# Mutating a nanobody against an iron-sulfur cluster assembly accessory protein

The target is an iron-sulfur cluster assembly accessory protein from Hyphomicrobiales.

Target sequence: MNFTITPAAEKFVRLMLRADGGATSGFRLAVTPGGCSGLSADIAVLPAPSAGDAIVERNGVRFFLPAESRLLLDGVTIDFADTPAQTGLVFRDPKARSCSSHG

Starting nanobody, numbered sequentially along the chain: EVKLVESGGGLVQPGGSLRLSCAASGGISAVLSAGWYRQTPGKQRDLVADIRFSGGIYYGDSVKGRFTISRDNTKNTVYLQMNSLKPEDTAVYYCARRAVIRRSGTYLPEDYWGQGTQVTVSS

In silico complex, binder last:
Amino acid sequence: MNFTITPAAEKFVRLMLRADGGATSGFRLAVTPGGCSGLSADIAVLPAPSAGDAIVERNGVRFFLPAESRLLLDGVTIDFADTPAQTGLVFRDPKARSCSSHG
Amino acid sequence: EVKLVESGGGLVQPGGSLRLSCAASGGISAVLSAGWYRQTPGKQRDLVADIRFSGGIYYGDSVKGRFTISRDNTKNTVYLQMNSLKPEDTAVYYCARRAVIRRSGTYLPEDYWGQGTQVTVSS
């Protein structure tokens, strides 16, 4: 399972972990399919993985990933949008087709 | 519970200045954005100024160059310096924050608004 996290997204996750994380805490990222543009996520900072989660480290950040999330994140870049129009995690999947407009 | 309290509004002559403050309290784990919006009766809420988690700053077109947003993280407070005020700046100004809040061990992003403070620029 291969995913990338941008500096912007890493900064957000580290903010969350610093705000309420302990030495063993990780960022749980439960990803589900959503819309024609990608994925949506539920997030939490937890002291330990939930049952069935894998522990995955990227850039020194500990993630707790359910099985479906590990499948959906393969090849995905996790980014963070930080504008008044859009604030939050963004999942950029090169396998996903862009929505196209014909009219 | 997250609580936002605005202060600093009032009546001012055109060309004058006001400084708005917005103090936040409660169980805020992480602030993603903080800012100011304004509304006149019968119209949509308009962006005035917004400061992002990443440090980016955005202004509404009508206030650029006249208004300055800033923050003091040690006081959990956001400020709006309003200079060169015009009658068209008359509105209720609302402090807004998007924050991640801990609720029973779960973290959820939520939008929070103050009650608003009236700014009146009378010619």
């Amino acid at each position: 399972m291969n995913f990338t996290i941008t500096p912007a997204a890493e900064k957000f996750v580290r903010l969350m972990l610093r705000a309420d994380g302990g030495a063993t805490s990780g960022f749980r990222l439960a990803v589900t399919p959503g819309g024609c543009s990608g994925l949506s996520a539920d997030i939490a900072v937890l002291p330990a993985p939930s049952a069935g989660d894998a522990i995955v480290e990227r850039n020194g950040v500990r993630f707790f990933l359910p099985a479906e999330s590990r499948l959906l994140l393969d090849g995905v870049t996790i980014d963070f949008a930080d504008t008044p129009a859009q604030t939050g995690l963004v999942f950029r999947d090169p396998k996903a087709r862009s929505c196209s407009s014909h009219g | 519970e997250v609580k936002l309290v605005e202060s600093g509004g009032g009546l001012v002559q055109p060309g004058g200045s006001l400084r708005l403050s917005c103090a936040a309290s409660g169980g805020i784990s992480a602030v993603l954005s903080a800012g100011w919006y304004r509304q006149t009766p019968g119209k949509q809420r308009d962006l005035v100024a917004d400061i992002r988690f990443s440090g980016g700053i955005y202004y509404g077109d009508s206030v650029k160059g006249r208004f300055t947003i800033s923050r003091d993280n040690t006081k959990n407070t956001v400020y709006l310096q309003m200079n060169s005020l015009k009658p068209e700046d008359t509105a209720v100004y609302y402090c807004a924050r998007r924050a991640v809040i801990r609720r029973s061990g779960t973290y959820l992003p939520e939008d929070y608004w103050g009650q608003g403070t009236q700014v009146t620029v009378s010619s």

All structures and outcomes here are predicted rather than measured, and real binding may differ.

## Candidate 1: L32Y, S54D and Y107R

Once L32Y, S54D and Y107R are made, the predicted interaction with the target is undermined. In the starting binder, Leu32 in CDR1 rests against target Phe12 and Thr87, and Ser54 in CDR2 hydrogen-bonds to target Asp82. Tyr107 in CDR3 lies across target Met16, Asp20, Ala44 and Val45.

The mutant cannot be placed reliably, so explanations are inferences from the old contacts. Aspartate probably repels target Asp82, and arginine may be a poor substitute for a flat ring. The starting design remains the baseline.

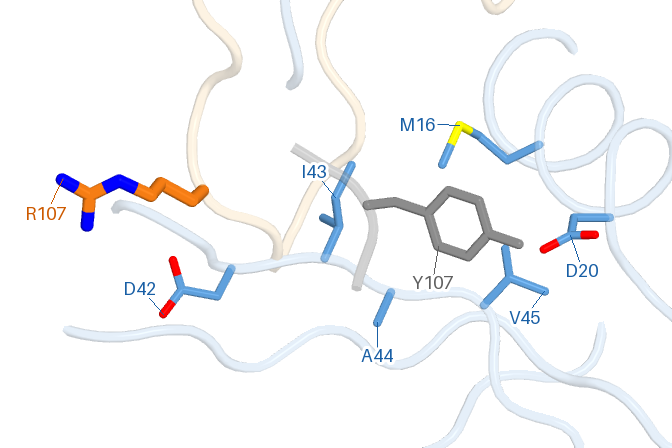
Y107R laid onto the earlier pose near target Met16, Asp20, Ala44 and Val45, with the old side chain gray, the new one orange and target residues blue. The close-ups each come from a single predicted structure, whose polar contacts are dashed; only those that persist from model to model count as bonds in the text.

## Candidate 2: R52S, F53W and S54R

Relative to the baseline, R52S, F53W and S54R are predicted to disfavor complex formation. Binder Arg52 forms a salt bridge with target Asp82 and hydrogen-bonds to target Thr87 and the Thr83 backbone. Its CDR2 neighbor Phe53 nestles among target Lys11, Phe12, Leu15 and Phe80.

No dependable pose emerges. Serine is probably too short for arginine's bonds, and tryptophan may crowd its site, but their effects cannot be separated.

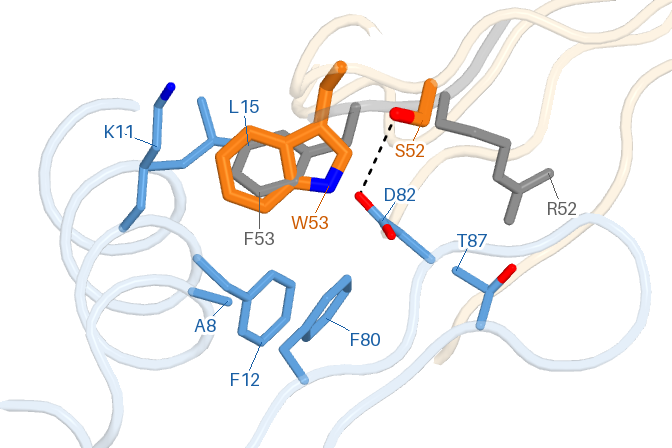
F53W and R52S beside target Phe12, Leu15, Phe80, Asp82 and Thr87.

## Candidate 3: R52N and F53D

The predicted effect of R52N and F53D on binding is negative. The new geometry is uncertain, but asparagine lacks the charge that pairs binder Arg52 with target Asp82. Aspartate at 53 would put a charge against target Phe12, Leu15 and Phe80, where shedding its water is likely to be costly.

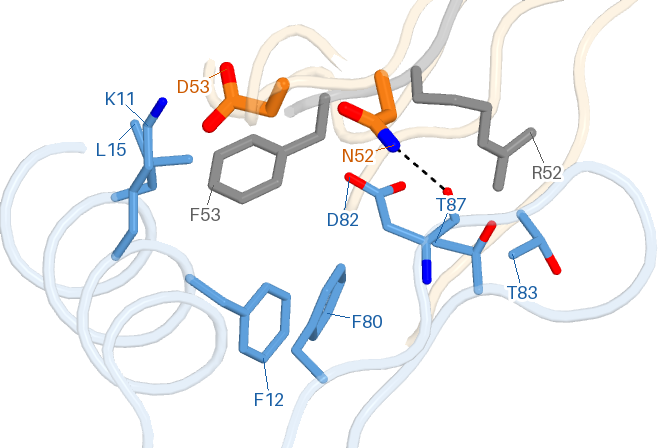
F53D and R52N with target Phe12, Leu15, Phe80 and Asp82.

## Candidate 4: S29R and L32V

According to the structural model, S29R and L32V decrease binding. In the baseline, binder Ser29 only grazes target Ala19, while binder Leu32 reaches target Phe12 and Thr87. Valine is also hydrophobic but may be too short to span those residues. With no trustworthy pose, the bulky arginine could equally be responsible.

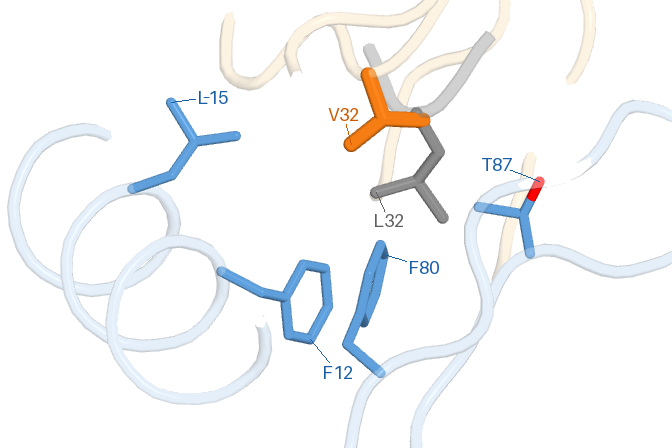
L32V among target Phe12, Leu15, Phe80 and Thr87.

## Candidate 5: S54T and P109I

Once S54T and P109I are made, the predicted interaction is greatly strengthened. Threonine retains serine's hydroxyl and adds a methyl group. Binder Thr54 still hydrogen-bonds to target Asp82 and now packs against it, although the bond from its backbone is gone. Binder Pro109 has no lasting target contact, whereas Ile109 brushes target Thr87 and Gly88.

Elsewhere, binder Leu32 gains contact with target Phe80, and binder Arg98 bonds to the backbone of target Pro84. Replacing proline may let CDR3 settle differently, but neither mutation can take sole credit. Both enter the baseline.

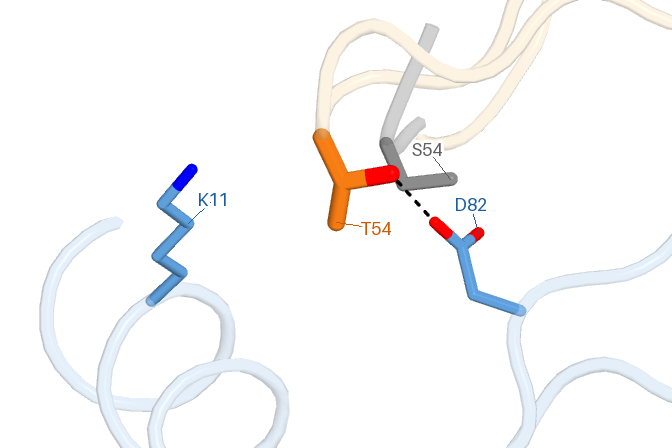
S54T beside target Lys11 and Asp82.

## Candidate 6: A30K, T54Y and V100M

Relative to the baseline, A30K, T54Y and V100M are expected to strongly disfavor complex formation. Binder position 30 leaves target Leu15 for Ala19 and a salt bridge with Asp20. Binder Met100 touches target Phe12 and Met16, just as valine does.

Binder Tyr54 gives up the hydrogen bond to target Asp82 and leans on Leu15. Meanwhile, binder Phe53 loses target Lys11 and Phe12, and binder Leu32 loses target Phe80. The new salt bridge apparently cannot pay for this disruption.

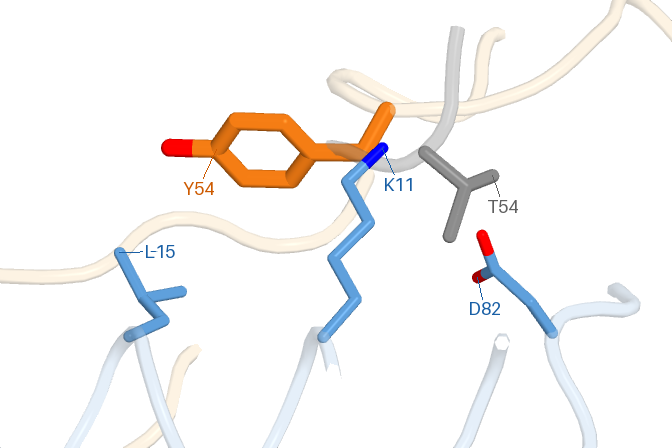
T54Y with target Lys11, Leu15 and Asp82.

## Candidate 7: T54D and I109P

The computed effect of T54D and I109P on binding is strongly negative, and the complex has no well-defined arrangement. Aspartate replaces a hydrogen-bonding partner of target Asp82 with a like charge, which suggests repulsion. Restoring binder Pro109 also removes the isoleucine near target Thr87 and Gly88, so the two positions' contributions remain entangled.

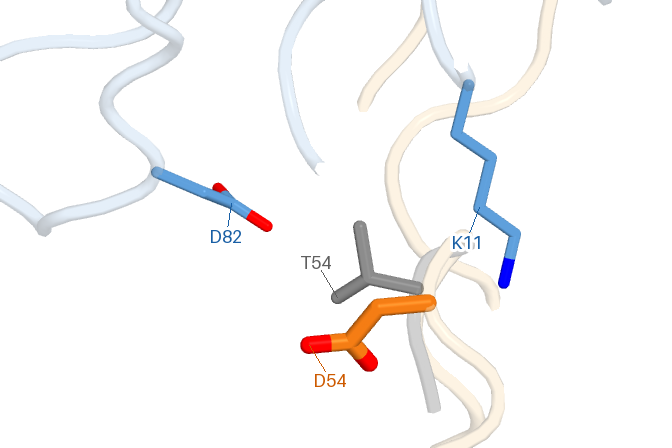
T54D next to target Lys11 and Asp82.

## Candidate 8: V31T, R52H and L108Y

The model predicts that V31T, R52H and L108Y sharply decrease binding. Binder position 31 skims target Leu15 before and after, and position 108 stays off the interface. Binder His52 hydrogen-bonds to target Asp82 but lacks arginine's bonds to target Thr83 and Thr87.

Binder Arg98 takes over the Asp82 salt bridge, yet framework Leu47 and CDR2 Asp50 both lose target Pro84. This suggests that Arg52 supplies reach and geometry as well as charge.

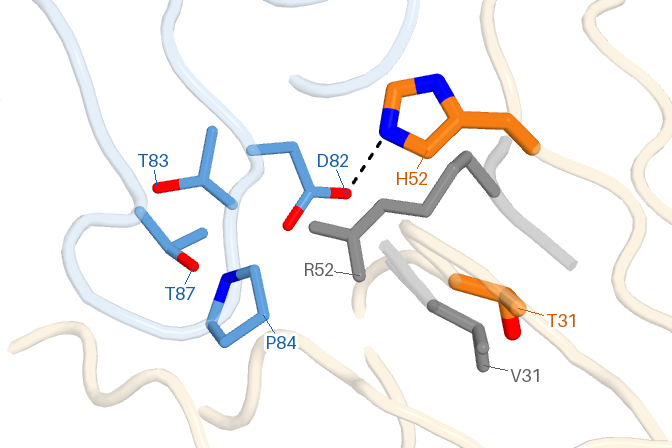
R52H and V31T, shown with target Asp82, Thr83, Pro84 and Thr87.

## Candidate 9: S29L, D50I and Y107T

With S29L, D50I and Y107T in place, the modelled interaction is severely undermined. In the baseline, binder Tyr107 covers target Met16, Ile43 and Ala44 and hydrogen-bonds to Asp20. Threonine has a hydroxyl too, but probably cannot bridge this helix and strand. No reliable structure shows whether the changes near target Ala19 and Pro84 add to the loss.

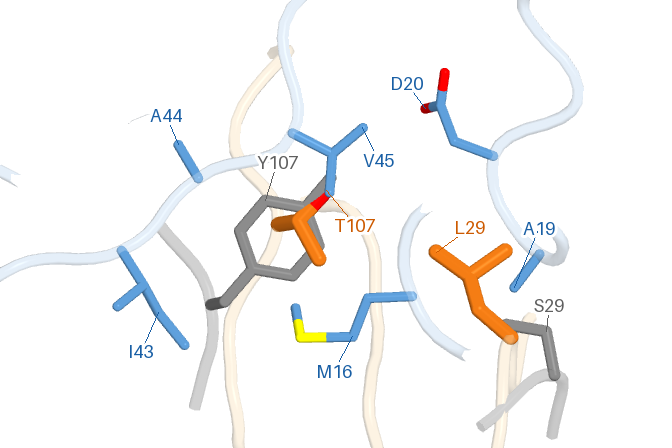
Y107T and S29L near target Met16, Ala19, Asp20, Ile43 and Ala44.

## Candidate 10: A30R, F53V and V100D

Compared with the baseline, A30R, F53V and V100D are predicted to heavily disfavor complex formation. All three original residues meet the target helix's hydrophobic face: Ala30 at target Leu15, Phe53 at target Phe12 and Leu15, and Val100 at target Phe12 and Met16. The mutant's placement is unresolved, but adding charges and removing a ring plausibly spoils this match.

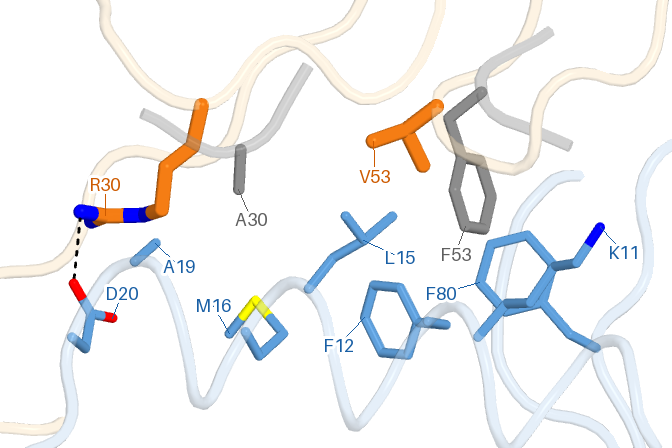
F53V and A30R with target Phe12, Leu15, Met16 and Phe80.

## Candidate 11: D50W and Y58W

The expected effect of D50W and Y58W on binding is strongly negative. Binder Trp50 keeps aspartate's contact with target Pro84, but Trp58 loses tyrosine's hold on target Thr83 and Pro84. Although binder Phe53 gains backbone hydrogen bonds, binder Arg52 loses its salt bridge to target Asp82 and its bond to Thr83. The larger rings seem to disturb a neighbor that is itself unchanged.

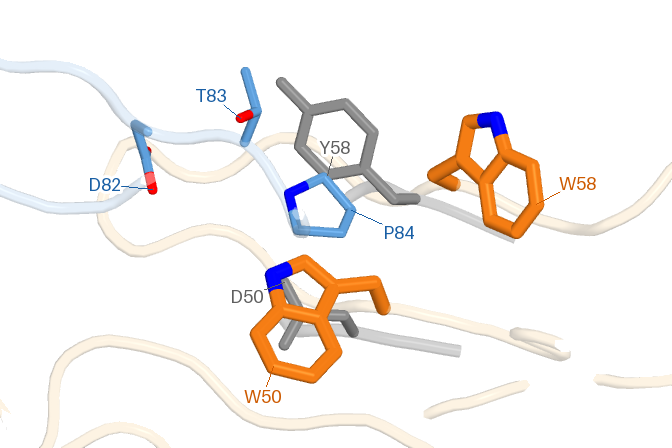
Y58W and D50W around target Asp82, Thr83 and Pro84.

## Candidate 12: S29I, F53Y and R98K

According to the structural model, S29I, F53Y and R98K increase binding. Where serine only skirts target Ala19, binder Ile29 packs against target Met16 and Asp20. Binder Tyr107 also gains a backbone-to-backbone hydrogen bond with target Ile43.

Other contacts thin out. Binder Tyr53 keeps target Leu15 and Phe80 but not Lys11 or Phe12, and binder Leu32 loses target Phe80. Binder Lys98 touches target Thr87 without arginine's hydrogen bonds. The gains may outweigh these losses, though no mutation is tested alone. All three join the baseline.

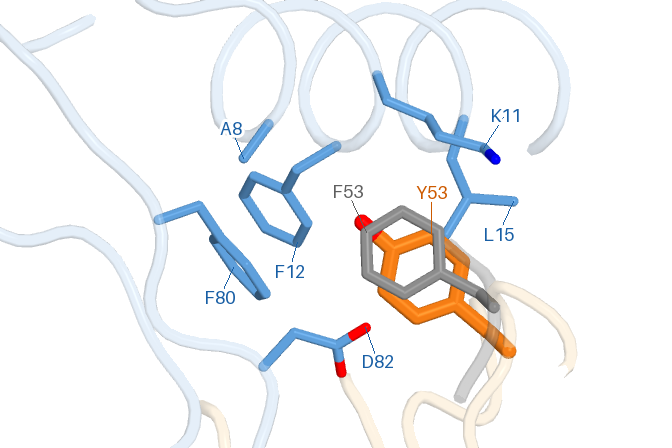
F53Y among target Lys11, Phe12, Leu15 and Phe80.

## Candidate 13: D50I, K98D and T106I

Once D50I, K98D and T106I are made, the predicted interaction is greatly weakened. In the baseline, binder Asp50 meets target Pro84, Lys98 meets target Thr87, and Thr106 lightly touches target Asp42 and Ile43. Reversing the charge at 98 may be unfavorable near a strand carrying target Asp82, but without a credible pose this is tentative.

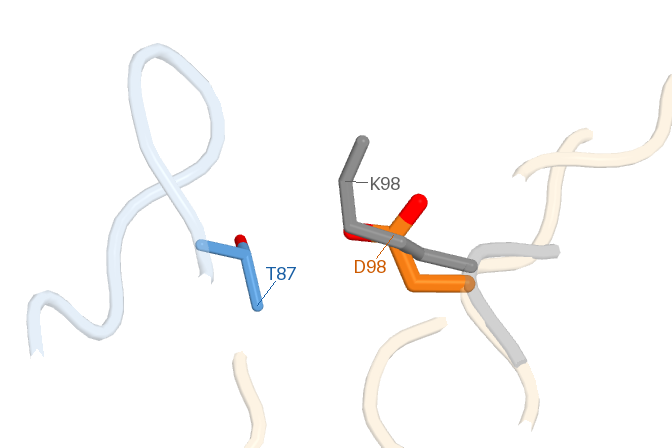
K98D laid onto the earlier pose beside target Thr87.

## Candidate 14: R52N, V100Y and G105W

Relative to the baseline, R52N, V100Y and G105W are computed to strongly disfavor complex formation. The model finds no clear docking arrangement. Asparagine presumably cannot sustain binder Arg52's network with target Asp82, Thr83 and Thr87. The new rings at 100 and 105 may also crowd target Met16 and Ala44, respectively.

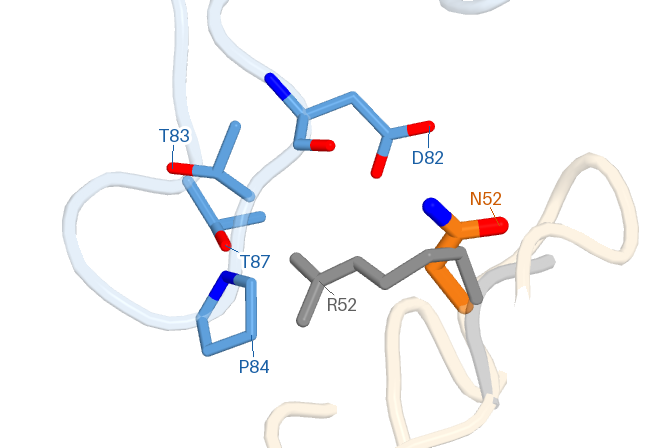
R52N laid onto the earlier pose with target Asp82, Thr83, Pro84 and Thr87.

## Candidate 15: D50T and T54G

The predicted effect of D50T and T54G on binding is negative. Binder Thr50 loses aspartate's contact with target Pro84. Binder Thr54 rests on target Lys11 and hydrogen-bonds to Asp82, whereas glycine hardly reaches either.

Binder Tyr53 picks up hydrogen bonds to target Ala8, Lys11 and Asp82. These apparently fail to offset the losses, which extend to packing by binder Leu32, Leu47 and Arg52.

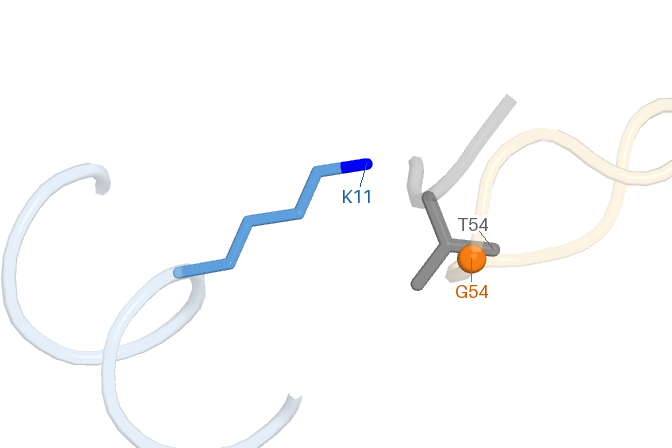
T54G near target Lys11, with the old binder laid onto the new pose.

## Candidate 16: L32Q, D50M and Y53N

In the structural model, L32Q, D50M and Y53N greatly decrease binding and leave the pose in doubt. Binder Leu32 and Tyr53 together cover target Phe12, Leu15 and Phe80, and polar amides probably suit that oily patch poorly. The contribution of methionine near target Pro84 is unknown.

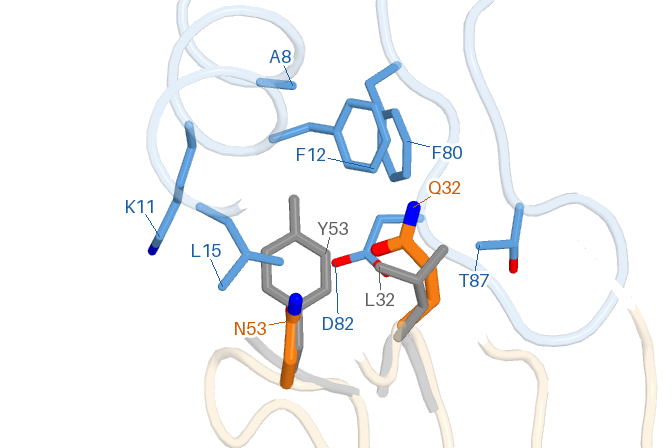
Y53N and L32Q laid onto the earlier pose near target Phe12, Leu15, Phe80 and Thr87.

## Candidate 17: K98S and Y107W

Once K98S and Y107W are introduced, the expected interaction is severely undermined. Binder Tyr107 hydrogen-bonds to target Asp20 and to the backbones of Ile43 and Val45. Tryptophan stays aromatic but is wider and has no hydroxyl, while serine at 98 may fall short of target Thr87. Both explanations are conjecture, as the new contacts cannot be assigned.

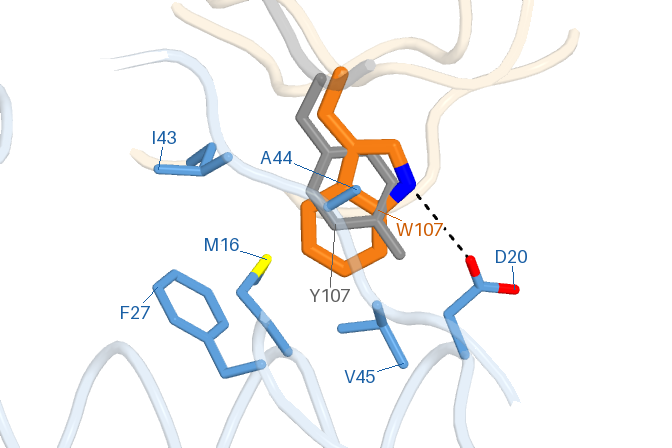
Y107W with target Met16, Asp20, Phe27, Ile43 and Val45.

## Candidate 18: T54V, Y58V and T106Q

Against the baseline, T54V, Y58V and T106Q are predicted to make complex formation much less favorable. Valine resembles threonine in shape but lacks its hydroxyl, and binder Val54 exchanges the bond to target Asp82 for contact with target Ala8 and Phe80.

Binder Val58 loses target Thr83 and Pro84, Gln106 makes no persistent contact, and Ile29 slips off target Met16. The missing hydroxyl and the missing ring could both contribute.

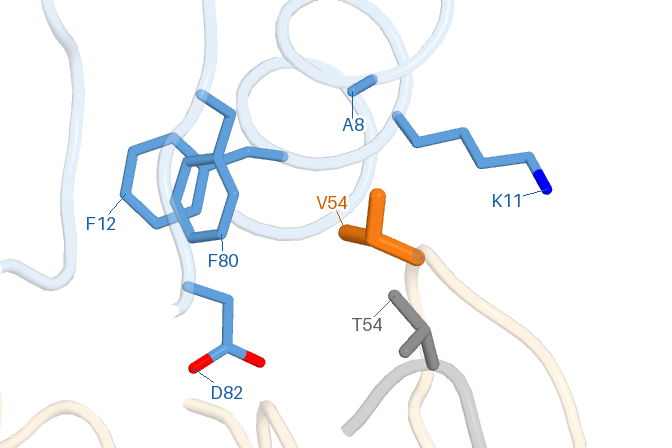
T54V beside target Ala8, Lys11, Phe80 and Asp82.

## Candidate 19: Y58T and K98T

The modelled effect of Y58T and K98T on binding is strongly negative. Binder Thr98 still touches target Thr87, but Thr58 no longer reaches target Thr83 or Pro84. Binder Leu47 and Asp50 also release Pro84, and binder Arg52 loses its bond to Thr87. New backbone bonds from binder Tyr53 and Thr54 to target Asp82 seem insufficient to compensate.

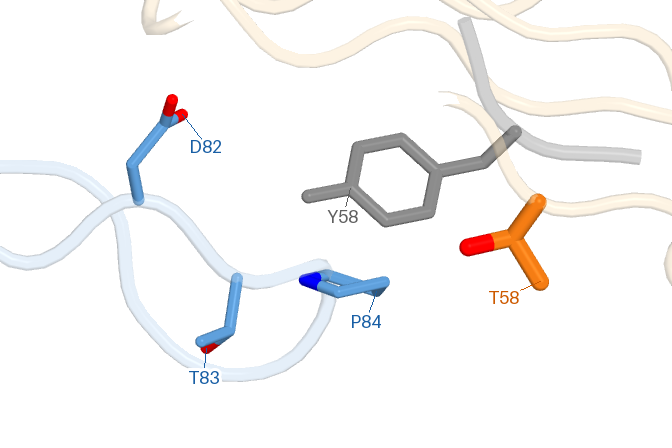
Y58T with target Asp82, Thr83 and Pro84.

## The design with S29I, F53Y, S54T, R98K and P109I

Candidate 12, which includes the mutations of candidate 5, is the best design overall. It is predicted to bind far better than the starting nanobody, although confidence in its interface is only moderate.

Final sequence: EVKLVESGGGLVQPGGSLRLSCAASGGIIAVLSAGWYRQTPGKQRDLVADIRYTGGIYYGDSVKGRFTISRDNTKNTVYLQMNSLKPEDTAVYYCARKAVIRRSGTYLIEDYWGQGTQVTVSS

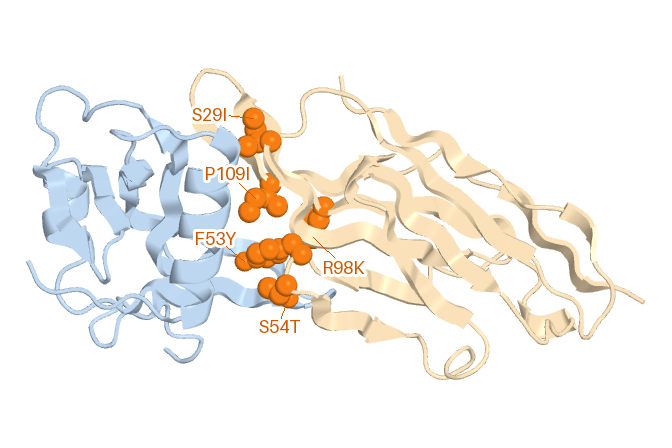
The whole final complex, with the target pale blue, the binder pale orange and side chains that differ from the start as orange spheres.

## What this target wants from a binder

Every candidate combines mutations, so preferences at single positions are inferences. Around target Asp82, Thr83, Pro84 and Thr87, the predictions favor a long, positive arginine at binder position 52, a small hydroxyl-bearing residue at 54, preferably threonine, and tyrosine at 58. They also favor keeping binder Leu47 and Asp50, with lysine or arginine at 98 and isoleucine at 109.

Against target Phe12, Leu15, Met16 and Phe80, they favor nonpolar packing from binder Ile29, Ala30, Leu32 and Val100, with tyrosine or phenylalanine at 53. At target Asp20, binder Arg102 supplies a salt bridge, while binder Tyr107 provides the ring and hydrogen bonds that link this helix to the target strand at Ile43 to Val45.

The predictions argue against acidic residues facing target Asp82, charges or amides on the hydrophobic patch, tryptophan at the positions tried, and shortening binder residues 52, 53, 58 or 107. A new hydrogen bond or salt bridge is not expected to help if the surrounding packing is lost.